The target is a cupin from Burkholderiales.

Target sequence: MNMIKKSWTDLSAESISEEAIRALHRPQENFKIYVNTYEAGASVPAKAGHAFVLYVLAGSCKISGDGKEVALSAAEWISLEKGAYTFDVVGNEDLKLVKVFSLS

Starting nanobody sequence, numbered sequentially: EVQLVESGGGLVQPGGSLRLSCTTSTSVLSLVQVGWYRQAPGKQRELVASIMFYGKADYADSMKGRFTISRDNARNTVFLEMNNLTTEDTAVYYCNAEKLLRDYTYADYWGQGTQVTVSS

Predicted complex (target, then binder):
Amino acid sequence: MNMIKKSWTDLSAESISEEAIRALHRPQENFKIYVNTYEAGASVPAKAGHAFVLYVLAGSCKISGDGKEVALSAAEWISLEKGAYTFDVVGNEDLKLVKVFSLS
Amino acid sequence: EVQLVESGGGLVQPGGSLRLSCTTSTSVLSLVQVGWYRQAPGKQRELVASIMFYGKADYADSMKGRFTISRDNARNTVFLEMNNLTTEDTAVYYCNAEKLLRDYTYADYWGQGTQVTVSS
Repeated sequence: MNMIKKSWTDLSAESISEEAIRALHRPQENFKIYVNTYEAGASVPAKAGHAFVLYVLAGSCKISGDGKEVALSAAEWISLEKGAYTFDVVGNEDLKLVKVFSLS
Repeated sequence: EVQLVESGGGLVQPGGSLRLSCTTSTSVLSLVQVGWYRQAPGKQRELVASIMFYGKADYADSMKGRFTISRDNARNTVFLEMNNLTTEDTAVYYCNAEKLLRDYTYADYWGQGTQVTVSS
């Protein structure tokens, strides 16, 4: 599994937002979309049963899984395979993120 | 303005293989979706394959298993590998790309097309 992050600014000159993310994942009934906020300093285990796309709206985190890790901050995103992950909130800001799962 | 240039078309025998390329004038990372369409004489343009910015590829049912779409982000190029070609695959193949605009609508861009001819 390769954990290669991308920048929102490659896709759009507009600030990242839930609205823009939903516009990118059409038709929306084919996706399940979650918006989460985690406090600064949190370490959150998560198990994803399907591949998903993750966007950071605010804050920063380190994502660990399968012996690999990647750091993301606001306006960065990544496509991840199903698997077990740990999300560590980095820095003094709360982490706000959007996860998009394809239902097909 | 996004310009798309197709290449790799030509004459091939039935059962043969061909690889089409679509080179984009802007980074492929800025494109929400890149896809291949084809149009045979007297027929409507039809989707062949597309790939989303997050890596998911979709294929028309008749192309599954024979065609593969992929991209090379460093070269701003999207490929269509076509295998086990038949005369029914003869068409002009067009590259299409979608880009997200400020108002969260999409702009479509099209290449000039490249001819694929499958003939004995």

All structures and binding outcomes here were computed, not measured.

## Round 1: Position 107

Mutating A to E at position 107, in the binder's CDR3, was predicted to be tolerated, leaving the ranking about level. Neither side chain made steady contact with the target, which probably explained why the added charge mattered so little. The starting design remained the running best.

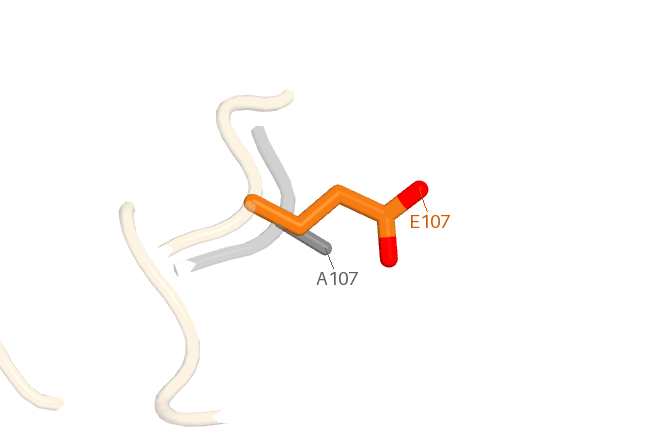
A to E at position 107, with the old side chain gray and the new one orange; target residues, blue in the close-ups, are too distant to appear here. Each close-up shows one of several predicted models, with close polar atoms joined by dashes; the discussion ignores those that don't recur across predictions.

## Round 2: Position 53

F to K at position 53, in CDR2, ranked far lower and was dropped. The phenylalanine had nestled among the target's L11, L24, Y55 and W77, whereas the mutant could not be placed with confidence. This hydrophobic patch was likely a poor home for a charged amine.

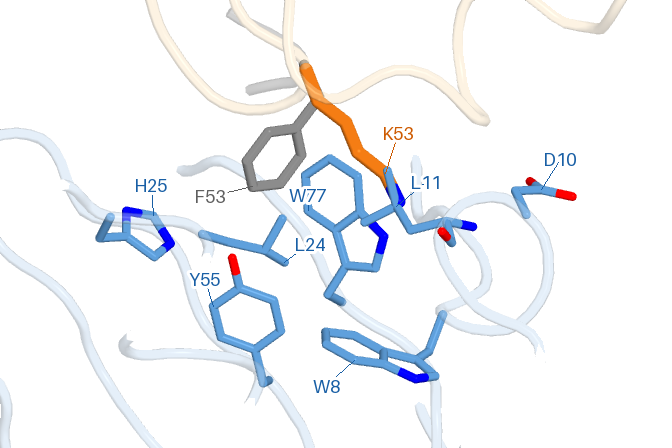
F to K at position 53, overlaid on the earlier pose, with target residues including L11, L24, Y55 and W77.

## Round 3: Position 30

In CDR1, S to I at position 30 was computed to be unfavorable. The serine had only grazed the target's D10 and L11, yet isoleucine left the binding pose uncertain. A bulkier, branched residue may have crowded this edge or reshaped the loop. Serine stayed.

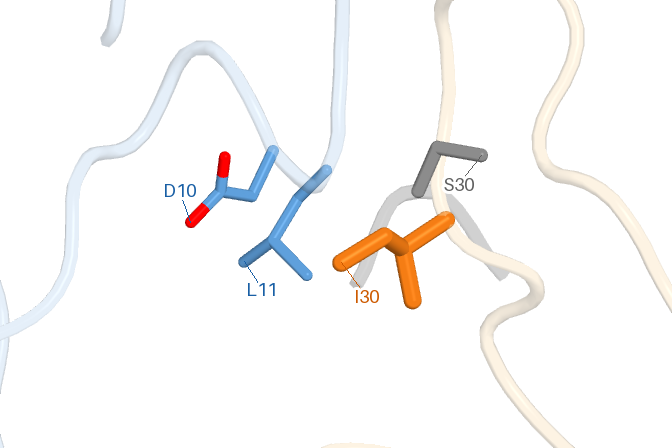
S to I at position 30, beside target D10 and L11.

## Round 4: Position 100

L to M at position 100, in CDR3, ranked higher and became the running best. Leucine had rested against target L24, and the longer, more flexible methionine also reached target W8. Nearby, the binder's Y104 gained packing with target E14 and A23 and a hydrogen bond to E14, while binder R102 lost its salt bridge to that glutamate. The new contacts apparently outweighed the loss.

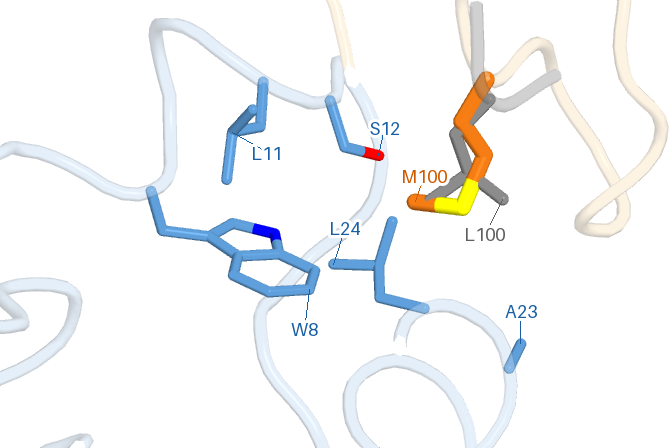
L to M at position 100, with target residues including W8 and L24.

## Round 5: Positions 104 and 106

Two CDR3 mutations, Y to L at position 104 and Y to L at position 106, together ranked lower and were discarded. The tyrosines had hydrogen-bonded to target E14 and the backbone of target A23, respectively, which leucine side chains cannot do. The binder adopted a different pose, with its L104 against another target patch, including F31, F52 and V53, and its L106 just brushing target K6. Neither mutation could be blamed individually.

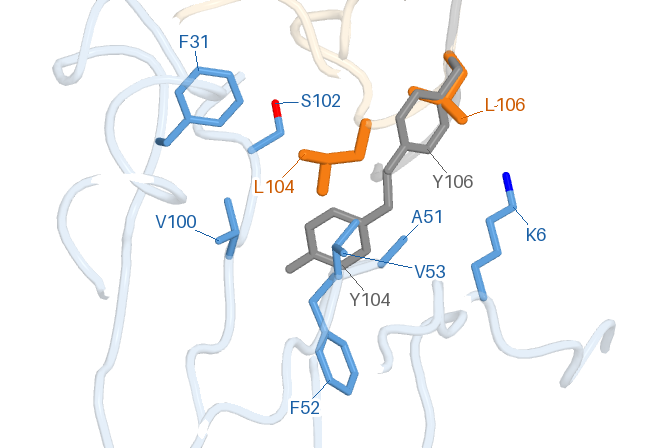
Y to L at positions 104 and 106, with the old binder overlaid on the new pose near target K6, F31, F52 and V53.

## Round 6: Position 104

Y to G at position 104 was predicted to be damaging. The tyrosine had lain across target E14, E19, A20 and A23, while glycine scarcely reached E14. The binder's M100, R102 and Y106 picked up contacts with target S12, A13 and L24, respectively, but these seemed not to make up for the missing side chain. The running best stood.

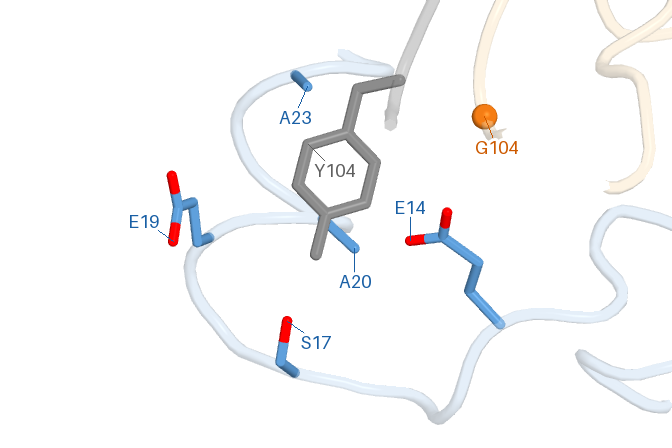
Y to G at position 104, near target E14, E19, A20 and A23.

## Round 7: Positions 31 and 53

Pairing L to I at position 31, in CDR1, with F to L at position 53 was computed to be strongly unfavorable, and neither was kept. No reliable pose emerged. The binder's L31 had lacked a steady target contact, while its F53 had pressed against target L11, L24 and W77. That made the lost ring the likelier cause, though this round did not separate the two.

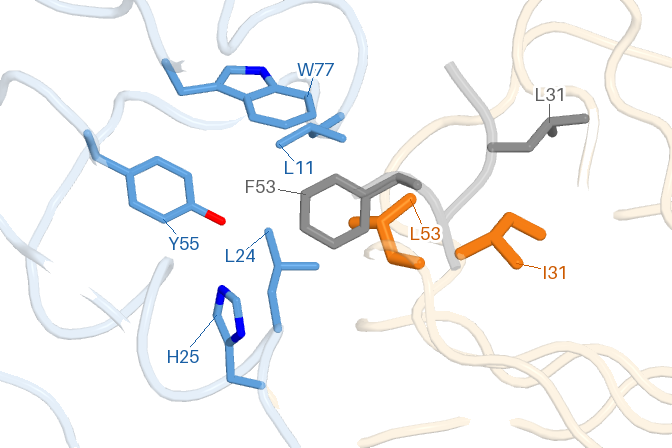
L to I at position 31 and F to L at position 53, with target L11, L24, H25, Y55 and W77.

## Round 8: Positions 98 and 100

With E to K at position 98 and M to L at position 100, both in CDR3, the design ranked far higher and became the running best. The restored leucine kept target L24 but gave up W8. Binder R102 regained its salt bridge to target E14, while binder Y104 left E14 and formed a backbone hydrogen bond to target R26.

This design differed from the start only at position 98, so the lysine accounted for its advantage over the start. Direct contacts did not explain why, since neither residue there steadily touched the target. The charge reversal may have acted through loop shape or longer-range electrostatics.

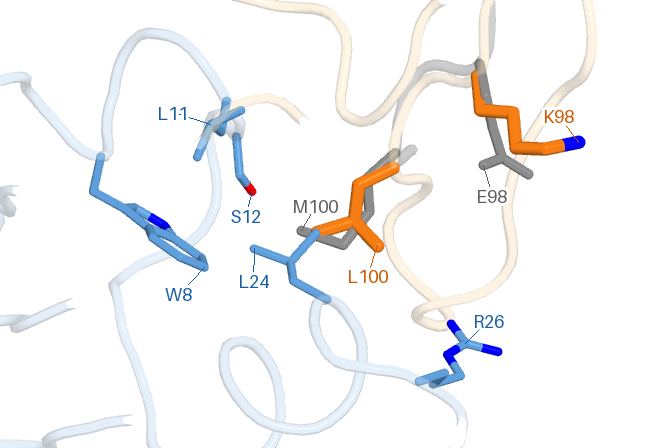
E to K at position 98 and M to L at position 100, with target residues including W8, L24 and R26.

## Round 9: Position 31

L to R at position 31 ranked lower and was set aside. Unlike the leucine, the arginine lay against target D10, but binder L29 lost contact with target K6, and binder Y54 with target W77. The new contact may have come at the cost of a better fit elsewhere.

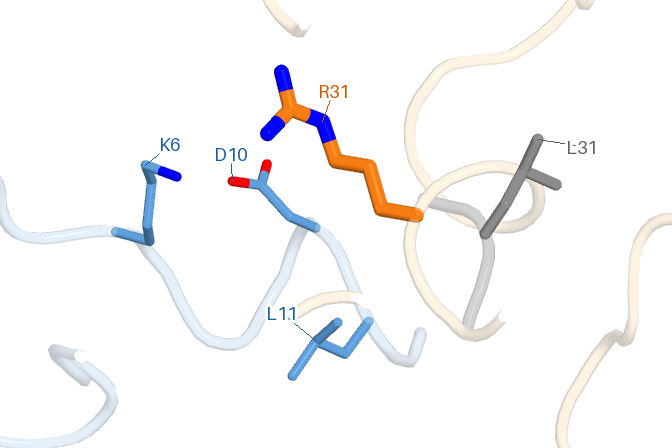
L to R at position 31, beside target K6, D10 and L11.

## Round 10: Positions 54 and 104

Y to F at position 54, in CDR2, combined with Y to G at position 104, was predicted to be severely damaging. The binder's Y54 had sat against target H25, V53 and W77, with a backbone hydrogen bond to S79, and its Y104 had covered target E19, A20 and A23. Removing a hydroxyl from one and the whole side chain from the other left no dependable pose, so both tyrosines stayed.

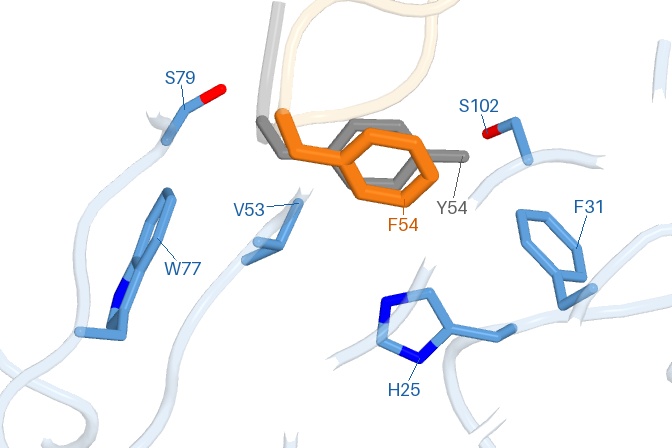
Y to F at position 54, with target residues including H25, V53, W77 and S79.

## Round 11: Position 104

On its own, Y to G at position 104 ranked far lower than the running best and was dropped. The tyrosine's hold on the target's E19, A20 and A23 gave way to an uncertain pose, perhaps because glycine both removed packing and loosened the loop. This mutation was enough to produce a fall like that of round 10, leaving the effect of phenylalanine at position 54 unresolved.

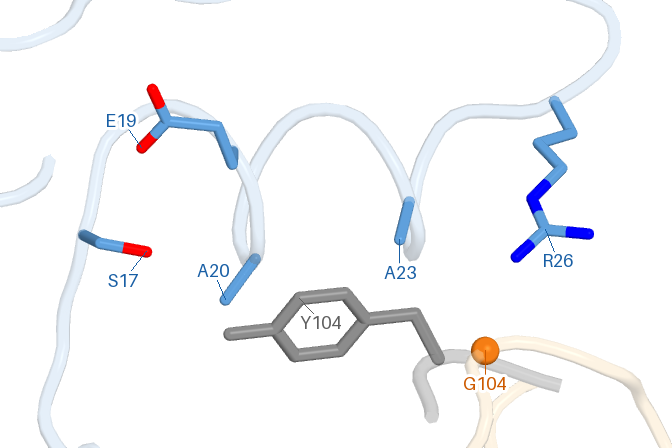
Y to G at position 104, near target E19, A20, A23 and R26.

## Round 12: Position 104

Y to L at position 104 was predicted to be advantageous and joined the running best. Leucine still lay against target E19 and A20, though it gave up the contact with A23 and the backbone hydrogen bond to R26. Taken with the glycine results, this suggested that the target helix needed a side chain to cover it, but not necessarily a ring. The contacts did not reveal why leucine outdid tyrosine.

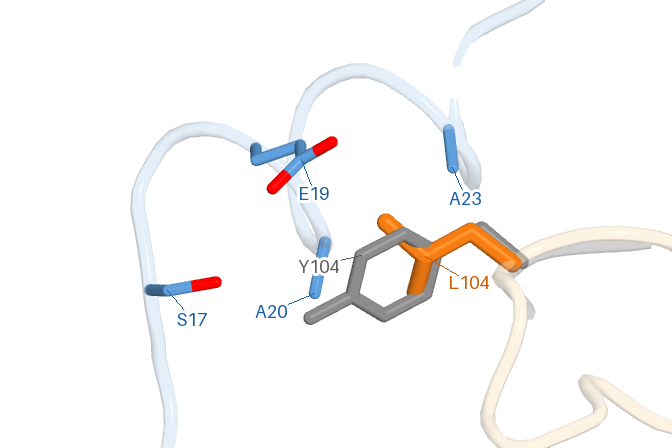
Y to L at position 104, beside target S17, E19, A20 and A23.

## Round 13: Position 106

The design ranked about the same with Y to M at position 106, and the running best was unchanged. Tyrosine's hydrogen bond to the backbone of target A23 was replaced by glancing contacts with A23 and L24. That bond seemed to contribute little in this setting.

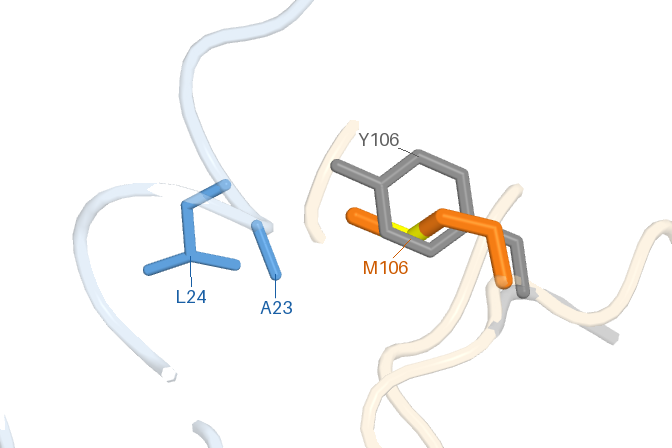
Y to M at position 106, next to target A23 and L24.

## Round 14: Position 29

L to T at position 29, in CDR1, was computed to be highly unfavorable and was not kept. Leucine had leaned on target D10, and the threonine variant had no convincing pose. That contact alone hardly explained so large a fall, so the leucine may also have supported the loop's shape.

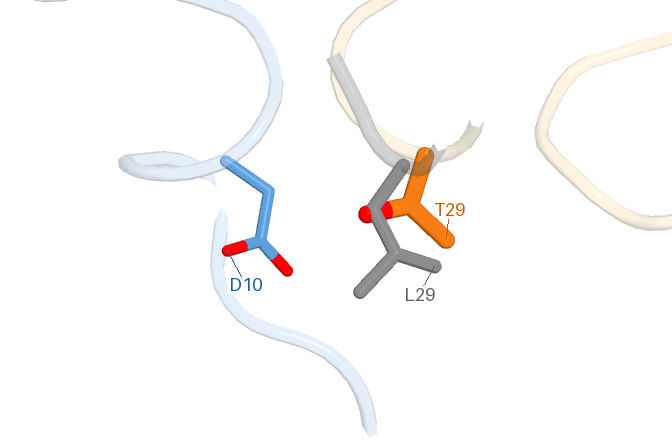
L to T at position 29, overlaid on the earlier pose beside target D10.

## Round 15: Position 102

In CDR3, R to L at position 102 ranked far lower. Arginine had both packed against target E14 and formed a salt bridge with it, while the leucine variant could not be positioned reliably. Round 4 had improved without that bridge, so arginine's length and polarity may have mattered along with the charge pairing. Arginine was retained.

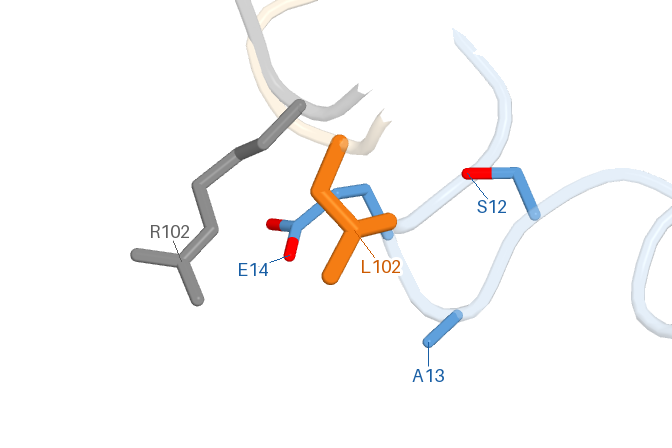
R to L at position 102, overlaid on the earlier pose near target S12, A13 and E14.

## Round 16: Position 53

F to L at position 53, this time alone, was predicted to be severely damaging and was discarded. Phenylalanine's fit against target L11, L24 and W77 gave way to an unresolved pose. Since leucine is also hydrophobic, the patch probably depended on the ring's size and flat shape.

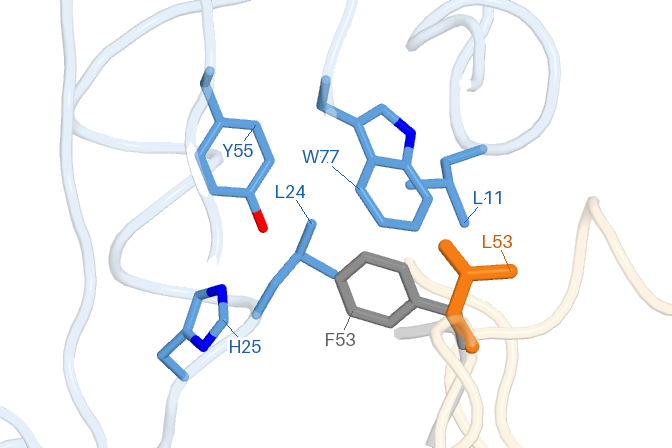
F to L at position 53, overlaid on the earlier pose among target L11, L24, H25, Y55 and W77.

## What the predictions favored

The best design overall came from round 12 and ranked far higher than the start, with a confidently predicted interface. It carried E to K at position 98 and Y to L at position 104.

Final sequence: EVQLVESGGGLVQPGGSLRLSCTTSTSVLSLVQVGWYRQAPGKQRELVASIMFYGKADYADSMKGRFTISRDNARNTVFLEMNNLTTEDTAVYYCNAKKLLRDLTYADYWGQGTQVTVSS

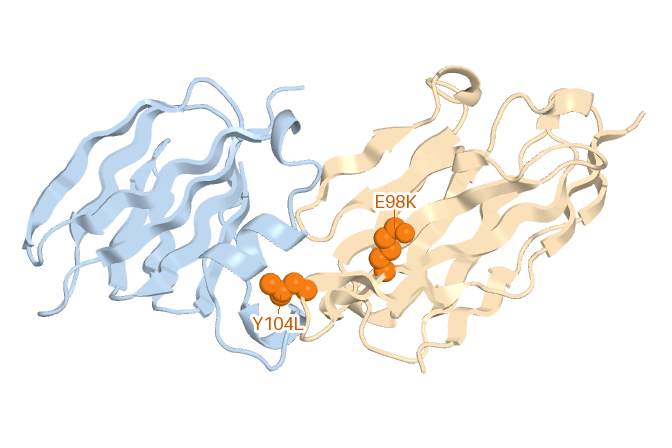
The final complex, with the target pale blue, the binder pale orange and its changed side chains, K98 and L104, as orange spheres.

The predictions favored a binder anchored by an aromatic F53 against the target's L11, L24 and W77. The binder's Y54 extended that packing, though it was never mutated alone. In CDR3, they favored a long, positively charged arginine at 102 facing target E14, a compact hydrophobic leucine at 104 against target E19 and A20, and lysine over glutamate at 98, despite its lack of steady contact. Binder positions 106 and 107 each tolerated the single mutation tried.

The changes to avoid, by these predictions, were a charged or smaller residue at 53, leucine at 102 and glycine at 104. CDR1 was best left with L29, S30 and L31, since every variant there ranked lower, even where the original residue hardly met the target.